Editing a nanobody against a Shewanella PTS sugar transporter subunit IIA

The starting design is a nanobody modelled against subunit IIA of a PTS sugar transporter from Shewanella. Every structure and every effect on binding described here comes from computation, not measurement.

Target sequence: MIIEFSQGKLVVTPFEIQCRLNVSKVVLTAMVDDIKCIAERLLIIADAGAVRWSIQLDNNQQFYETIEVLGIAPE

Starting nanobody: QVQLVETGGGLVQPGGSLRLSCAASGFTFRDNIFGWARQVPGKGLEWVSYILTSGTTGYQDSVKGRFTISRDNAKSTVYLQMNSLKPEDTAVYYCATKPGGYESYSPTISWGQGTQVTVSS

This is the structural model for those sequences.
């Protein structure tokens, strides 16, 4: 599933998320085991130890579509 | 205990077809989602396809129209039908699974041992 948002694109699967940022052409990747989702702030947080990143989605529709595919309960 | 066993790999010519099977045991098959990933020589692991409990499927762009994931709940088996194979599809293919739904806070991915697919003349 591809979700377009203000900072780029999310490529979302039940096992992995990729965030492709518009400005820097950086691609951030995380396995679902390393992901937390914060509903109040619309945040996807990835922490694999060596690399930690977070992104904020634009609205509730984007956020809930993302976590539905990931299968992660929001905090 | 979760077990996934992949079969169906082998050597095939470009343009050929293979069907991979992933036999699953040790959990309620219909309540899990499944995916196929591959380890391409010289590259990291990449996700190829997934199938949800609803039967909804997804594919990476490079395999769309050529690969088809399916599941048979009665046989507890997931399939990957691979058509129009190219040399760049050469990889070890892994079956993976996790519980369906989003009530899990720390989903654990379970992996099979992998099956080699080689596409060469």
């Amino acid at each position: 599933m591809i979700i377009e948002f203000s900072q780029g694109k999310l490529v979302v699967t039940p096992f992995e998320i990729q965030c492709r940022l518009n400005v820097s052409k950086v691609v951030l990747t995380a396995m679902v085991d390393d992901i937390k989702c914060i509903a109040e702030r619309l945040l996807i947080i990835a922490d694999a130890g060596a690399v930690r990143w977070s992104i904020q989605l634009d609205n509730n529709q984007q956020f809930y579509e993302t976590i539905e595919v990931l299968g992660i309960a929001p905090e | 205990q979760v077990q996934l066993v992949e079969t169906g790999g082998g050597l095939v010519q470009p343009g050929g077809s293979l069907r991979l099977s992933c036999a699953a045991s040790g959990f309620t098959f219909r309540d899990n989602i499944f995916g196929w990933a591959r380890q391409v020589p010289g590259k990291g692991l990449e996700w190829v396809s997934y199938i949800l409990t609803s039967g909804t499927t997804g594919y990476q762009d490079s395999v769309k129209g050529r690969f088809t994931i399916s599941r048979d709940n009665a046989k507890s088996t997931v399939y990957l039908q691979m058509n129009s194979l190219k040399p760049e599809d050469t990889a070890v293919y892994y079956c993976a699974t996790k519980p369906g739904g989003y009530e899990s806070y720390s989903p654990t991915i379970s992996w099979g041992q992998g099956t080699q697919v080689t596409v060469s003349s």

Residues are numbered sequentially along each chain, not by an antibody scheme, and belong to the nanobody unless marked as the target's. Ile33 of CDR1 and Tyr50 and Leu52 of CDR2 gather around target Pro14 and Phe15. Framework residues Trp47 and Trp111 cover target Met31, with Trp47 also hydrogen-bonding to target Glu16. In CDR3, Lys98 bonds to the target backbone, while Tyr102, Pro107 and Ile109 spread over target Gly71, Ile72, Val32 and Phe15. Each mutant is compared with the parent, the best design so far, and replaces it only if predicted to bind better.

1. The edits are Ile33Phe, Leu52Asn and Ser104Arg. Ile33 rests on target Pro14 and Phe15, Leu52 meets target Pro14, and Ser104, in CDR3, grazes target Gly71 and Ala73. The bottom line is that predicted binding is unaffected. Phe33 keeps the same partners, Asn52 loses steady contact, and Arg104 stays peripheral. Trp47 loses its bond to target Glu16. A different hydrophobic side chain seems acceptable at 33.

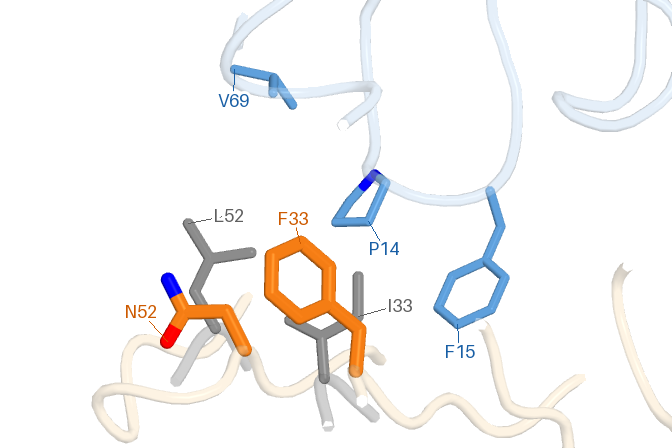
Ile33Phe and Leu52Asn near target Pro14, Phe15 and Val69, with old side chains gray, new ones orange and target residues blue. Throughout, dashed lines are the polar contacts of just the one model drawn; the discussion ignores those that don't recur across predictions.

2. Asn32Tyr, Glu103Gln and Pro107Ala alter a CDR1 residue with no steady contact, a CDR3 residue brushing target Ala73, and the proline against target Val32. This mutant's predicted binding is on par with the parent's. Tyr32 remains unengaged, while Gln103 and Ala107 touch only lightly. New contacts from Lys98 to target Val32 and Tyr102 to target Ile67 may offset the lost proline packing.

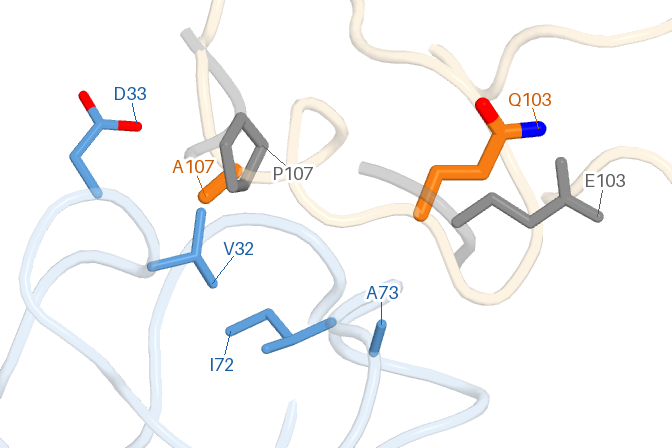
Pro107Ala and Glu103Gln beside target Val32, Asp33, Ile72 and Ala73.

3. Ala96Leu and Lys98Arg both lie in CDR3. Ala96 scarcely reaches target Phe15; Lys98 lies against target Pro14 and Phe15 and bonds to the backbone of target Pro14 and Leu70. With these edits, affinity is predicted to increase, and the mutant becomes the parent. Leu96 reaches target Phe15, and Arg98 adds a bond to the backbone of target Gly71. Elsewhere, Tyr105 meets target Glu75, although Trp47 loses its bond to target Glu16. Fuller burial of the phenylalanine and arginine's additional hydrogen-bond donors could both contribute.

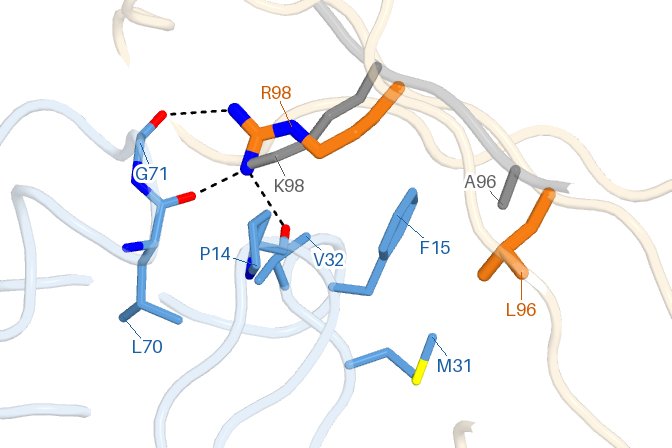
Lys98Arg and Ala96Leu among target Pro14, Phe15, Leu70 and Gly71.

4. Arg98Lys shortens the residue bonded to target Pro14, Leu70 and Gly71. It comes with Ser104Tyr and Ser106Arg, at CDR3 serines that skim target Ala73 and target residues 32 to 35, respectively. Once these edits are made, the binder is expected to grip more loosely than the parent. Arg106 reaches target Asp34 and the backbone of target Asp47, but Tyr104 gains nothing. Lys98 gives up the bond to target Gly71, a possible cost in this parent.

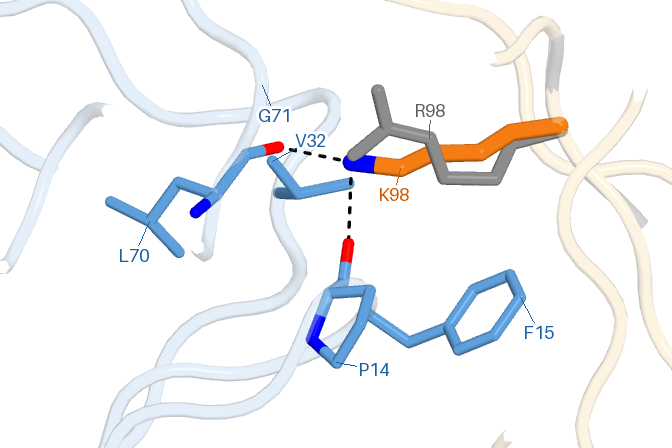
Arg98Lys beside target Pro14, Phe15, Leu70 and Gly71.

5. Arg98Lys is now paired with Pro107Ala, whose proline touches target Val32 and Ile72. The prediction comes down to poorer binding. The bond to target Gly71 again disappears, Ala107 retains only target Val32, and Ile109 leaves target Met31. The shared edit suggests that arginine suits this particular parent, though neither mutant isolates it.

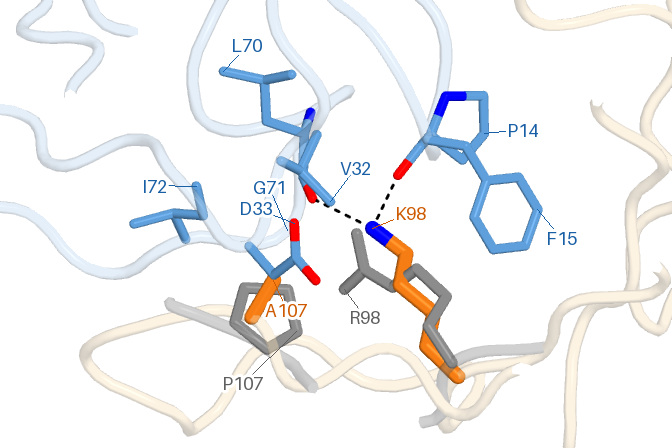
Arg98Lys and Pro107Ala near target Pro14, Val32, Gly71 and Ile72.

6. Ile33Ala trims a side chain lying on target Pro14 and Phe15, and Ser106Gly removes one skimming target residues 32 to 35. Computed binding is weaker than the parent's. Gly106 makes no steady contact, and both Ala33 and Tyr50 lose target Phe15, with Tyr50 finding target Met1 and Val69 instead. Uncovering the aromatic ring probably costs hydrophobic contact, and glycine may loosen the loop.

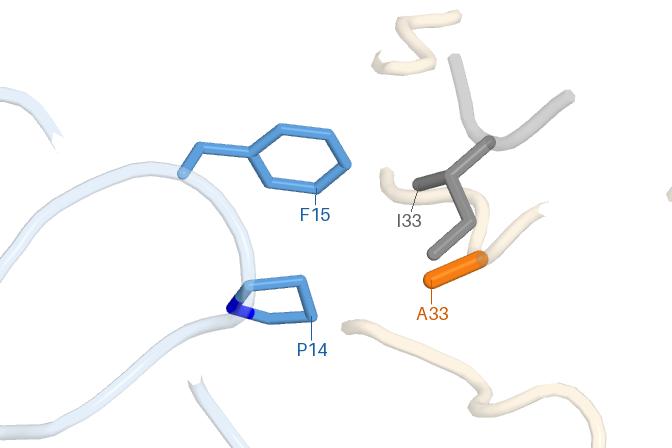
Ile33Ala beside target Pro14 and Phe15.

7. Leu52Glu, Tyr105Pro and Ser106Arg replace a leucine on target Pro14, a tyrosine on target Glu75, and the lightly engaged serine. Affinity will probably increase, according to the prediction, so all three edits are carried forward. Glu52 keeps target Pro14, and Pro105 touches only lightly. Arg106 lies along target Asp33, Asp34 and Ile35, bonding to the last one's backbone, while Glu103 forms a backbone bond with target Gly71. Arginine may suit the acidic stretch and proline may steady the loop, but their effects cannot be separated.

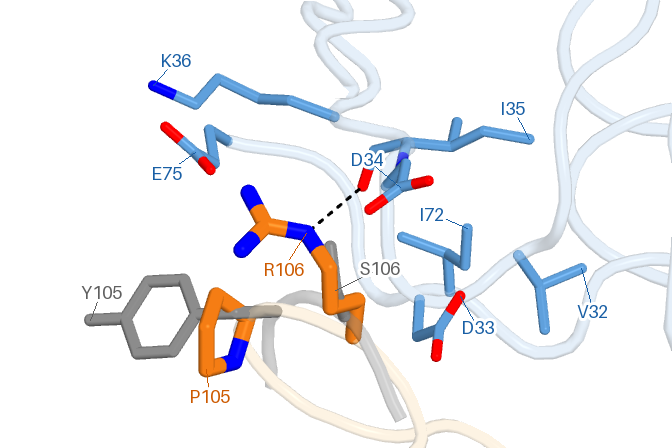
Ser106Arg and Tyr105Pro near target Asp33, Asp34, Ile35 and Glu75.

8. Leu96Ala and Arg98Lys restore the starting residues beside target Phe15, where Arg98 now bonds only to target Pro14 and Leu70. Tyr102Ser removes a ring touching target Ile67, Glu68 and Ile72. The binder is predicted to grip more tightly, making this mutant the parent. Ala96 draws back, Lys98 keeps arginine's bonds, and Ser102 sits against target Gly71. Backbone bonding moves from Glu103 to Ser104, which pairs with target Ala73, and framework Leu45 and Trp47 gain target Met31 and Phe15, respectively. Shedding bulk may let the nanobody settle differently; arginine is evidently dispensable here.

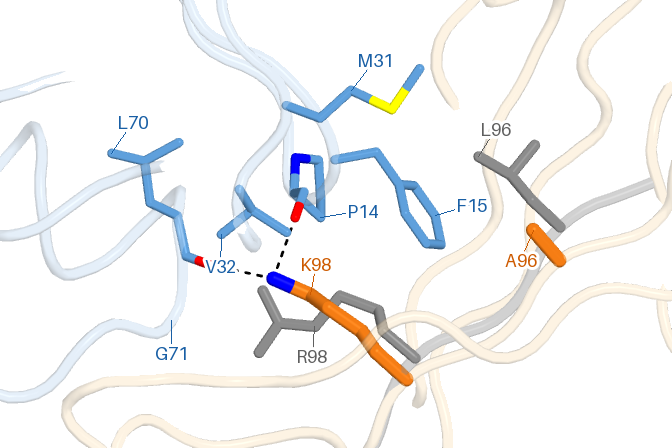
Arg98Lys and Leu96Ala among target Pro14, Phe15, Met31 and Leu70.

9. The edits are Tyr50Arg, Glu52Asp and Arg106Val. Tyr50 covers target Thr13, Pro14 and Phe15, Glu52 meets target Pro14, and Arg106 now lies against the like-charged target Lys36. The predicted result is much poorer binding. No reliable arrangement emerges, so new contacts cannot be read. Putting a charge in place of the ring over a largely nonpolar patch is a plausible cause.

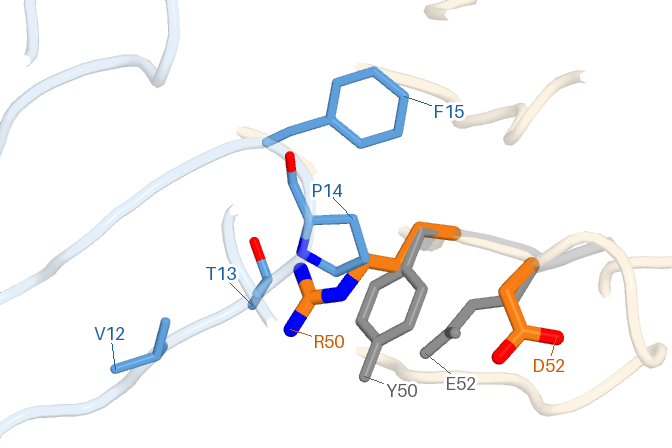
Tyr50Arg and Glu52Asp, laid onto the parent's pose, near target Thr13, Pro14 and Phe15.

10. Glu52Asp shortens the side chain on target Pro14, and Ser102Thr adds a methyl group beside target Gly71. This mutant's modelled binding is about equal to the parent's. Asp52 loses steady contact, while Thr102 keeps target Gly71. The contact at 52 therefore seems expendable, which points to the other edits in mutant 9.

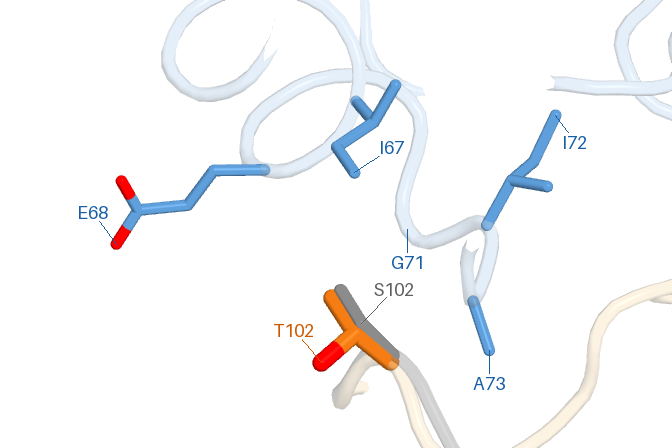
Ser102Thr beside target Ile67, Gly71 and Ile72.

11. Gly35Asp, Ser102Asp and Pro105Arg introduce charges at a CDR1 glycine just reaching target Phe15, the serine on target Gly71, and the proline now against target Ala73 and Glu75. Affinity is expected to fall sharply. The complex cannot be placed with confidence. Burying aspartate near the phenylalanine could be costly, as could losing the proline's rigidity.

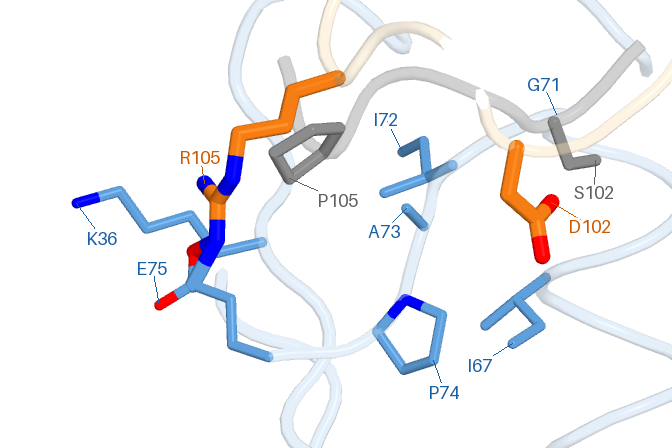
Pro105Arg and Ser102Asp near target Gly71, Ala73 and Glu75.

12. Lys98Ser changes the residue bonded to target Pro14 and Leu70, and Pro107Val changes the one touching target Ile72. Once these edits are made, the predicted grip is far looser. The modelled arrangement is unreliable, but serine is presumably too short to reach the backbone carbonyls that lysine bridges.

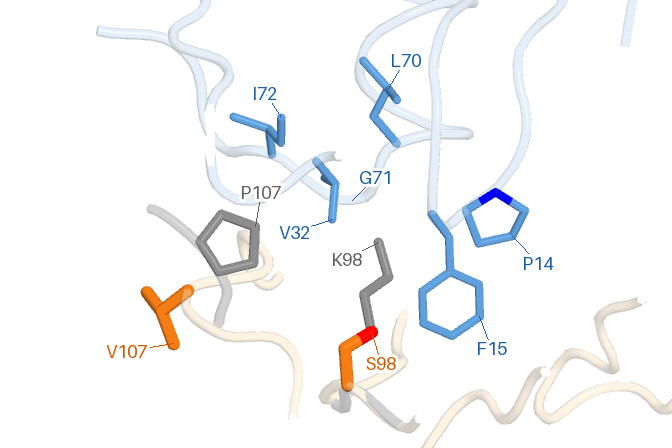
Lys98Ser and Pro107Val, laid onto the parent's pose, near target Pro14, Leu70 and Ile72.

13. Ser102Thr, beside target Gly71, is combined with Thr108Asp, at a CDR3 threonine grazing target Asp33. In sum, predicted binding is much poorer. Thr102 adds target Ile72, Asp108 stays near target Asp33, and Leu45 loses target Met31. Since mutant 10 tolerates Thr102, suspicion falls on Asp108, perhaps through repulsion between the aspartates.

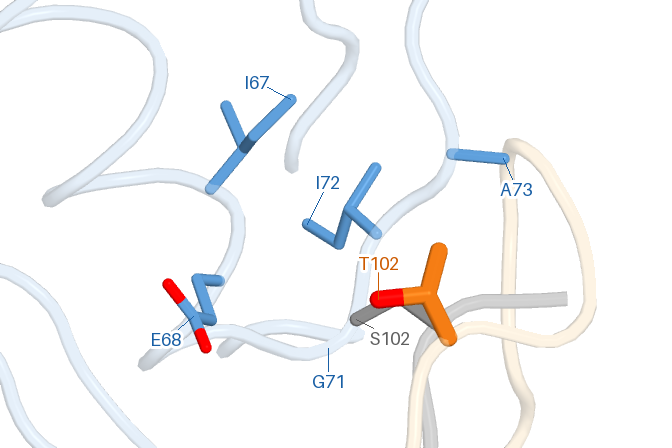
Ser102Thr among target Glu68, Gly71, Ile72 and Ala73.

14. Phe34Tyr, Tyr50Val and Ser102Asn alter a CDR1 residue at the edge of target Phe15, the ring across target residues 13 to 15, and the serine on target Gly71. Computed binding is far weaker than the parent's. Tyr34 and Asn102 keep their predecessors' contacts, and Val50 loses only target Thr13. These small differences do not explain so large a drop, though mutant 9 also lacks the ring at 50.

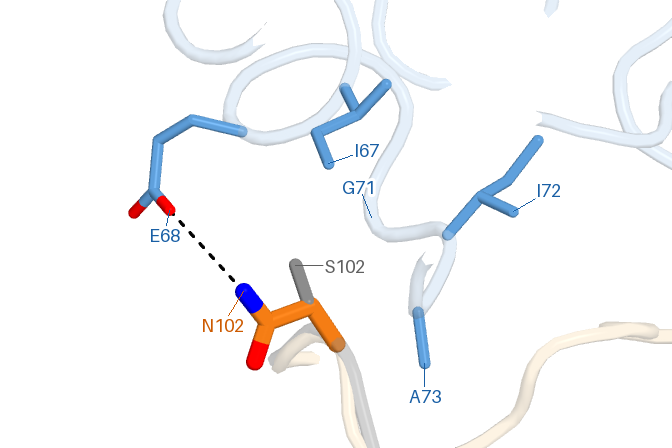
Ser102Asn near target Ile67, Gly71 and Ile72.

15. The edits are Ser102Tyr, Pro105Phe and Ile109Pro. Ser102 touches target Gly71, Pro105 meets target Ala73 and Glu75, and Ile109 spans target Phe15, Val32 and Asp33. Affinity is predicted to decrease greatly. No dependable binding geometry is found. Proline at 109 may distort the backbone and sacrifice hydrophobic contact, while the added rings may crowd the loop.

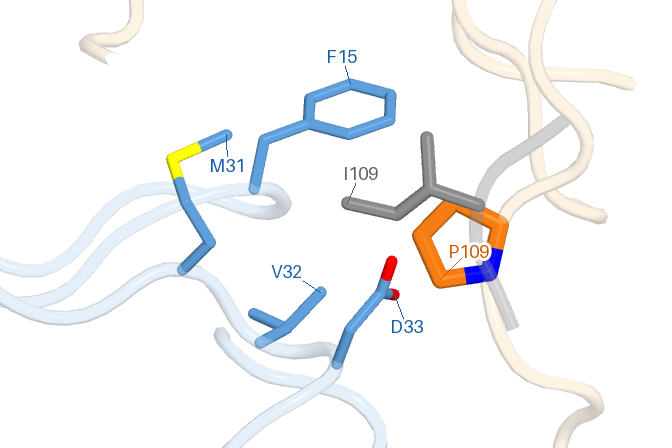
Ile109Pro beside target Phe15, Val32 and Asp33.

16. Ser104Tyr replaces the serine whose backbone bonds to target Ala73, and Pro107Ala replaces the proline on target Ile72. The binder is expected to grip more tightly, and both edits pass into the parent. Tyr104 lies across target Ala73, Pro74 and Glu75, and Ala107 meets target Val32. Ser102 and Pro105 lose their packing, but Glu103 regains backbone bonds to target Gly71 and Ala73. Neither edit comes with a gain in earlier mutants, so the benefit probably depends on their pairing or on the remodelled loop.

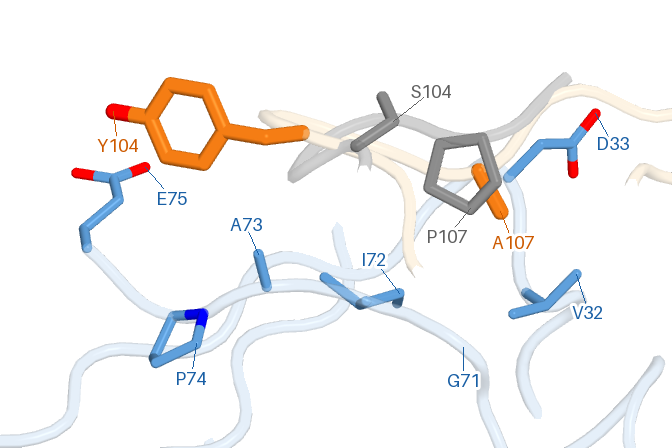
Ser104Tyr and Pro107Ala near target Val32, Ala73, Pro74 and Glu75.

17. Ser102Phe enlarges a residue now only brushing target residues 71 to 73, and Ile109Thr makes the side chain on target Phe15, Val32 and Asp33 more polar. The computed verdict is much poorer binding. Phe102 spreads as far as target Ile67, and Thr109 bonds to target Asp33 but loses target Val32. Glu103 loses its backbone bonds, and Glu52 leaves target Pro14. The added contacts apparently cannot replace that backbone pairing and the isoleucine's packing.

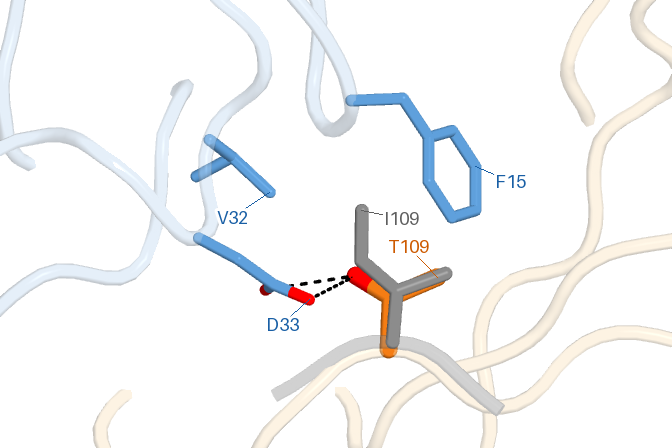
Ile109Thr beside target Phe15, Val32 and Asp33.

18. Phe34Ile, Tyr104Phe and Ala107Trp change residues lying, respectively, at the edge of target Phe15, across target residues 73 to 75, and on target Val32. This mutant's predicted binding is far weaker than the parent's. Its placement is too uncertain to show contacts. Tryptophan may not fit at 107, and replacing Phe34 may disturb the nanobody's core.

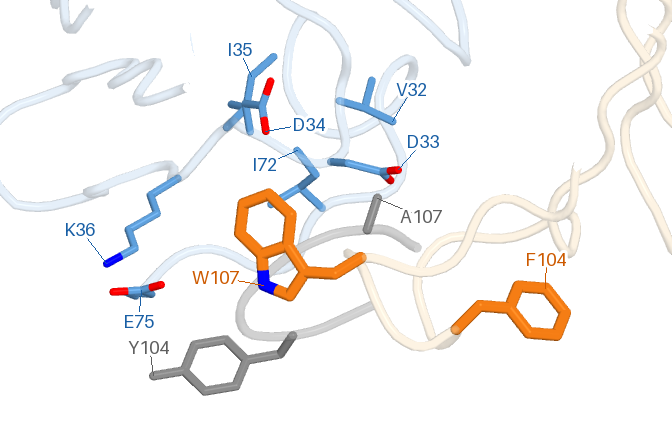
Ala107Trp and Tyr104Phe near target Val32, Ile72 and Glu75.

19. The edits are Lys98Leu, Glu103Val and Ala107Leu. Lys98 bonds to the backbone of target Pro14 and Leu70, Glu103 to that of target Gly71 and Ala73, and Ala107 touches target Val32. With these edits, modelled affinity drops steeply. All three new residues pack against the target, but the hydrogen bonds at 98 and 103 vanish, and Tyr104 trades its packing for a backbone bond to target Ala73. Nonpolar contact seems a poor substitute where backbone groups need partners.

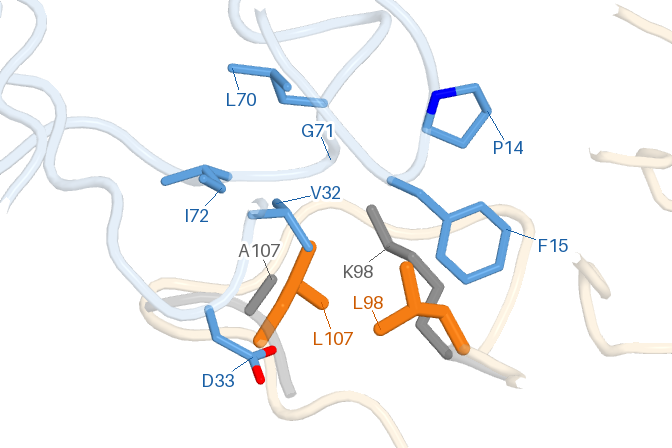
Lys98Leu and Ala107Leu among target Pro14, Val32, Leu70 and Ile72.

The best design is mutant 16, which carries Leu52Glu, Tyr102Ser, Ser104Tyr, Tyr105Pro, Ser106Arg and Pro107Ala. It is predicted to bind far better than the start, with a confidently modelled interface.

Final nanobody: QVQLVETGGGLVQPGGSLRLSCAASGFTFRDNIFGWARQVPGKGLEWVSYIETSGTTGYQDSVKGRFTISRDNAKSTVYLQMNSLKPEDTAVYYCATKPGGSEYPRATISWGQGTQVTVSS

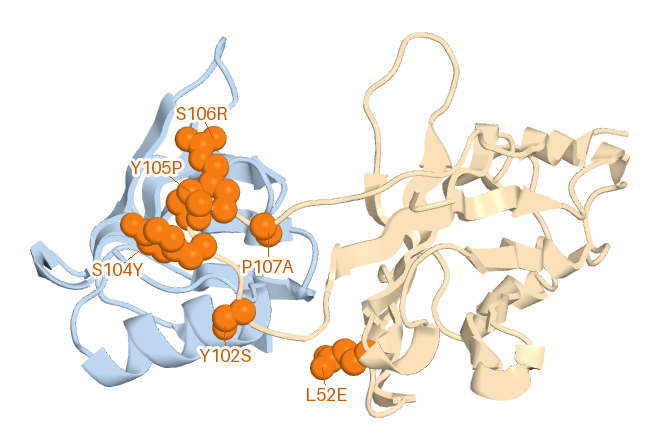
The final complex, with the target pale blue, the binder pale orange and side chains that differ from the start shown as orange spheres.

The predictions favor hydrophobic cover for target Pro14, Phe15, Met31 and Val32, supplied by Ile33, Tyr50, Ile109 and framework Leu45, Trp47 and Trp111. They favor a long hydrogen-bond donor at 98, lysine or arginine according to context, reaching the backbone of target Pro14 and Leu70. In the final loop, the preferred arrangement has a small residue at 102, the backbone of 103 paired with target Gly71 and Ala73, tyrosine at 104 over target residues 73 to 75, and alanine at 107. Pro105 and Arg106 arrive with a predicted gain, although Arg106 ends up near the like-charged target Lys36, and position 52 is forgiving.

Because the edits come in groups, the cautions are inferences. The predictions argue against shrinking 33 or 50, placing charges near target Phe15, putting an acid at 108, enlarging 107, and replacing Ile109 with proline or a polar residue. They also argue against giving up backbone hydrogen bonds for extra bulk.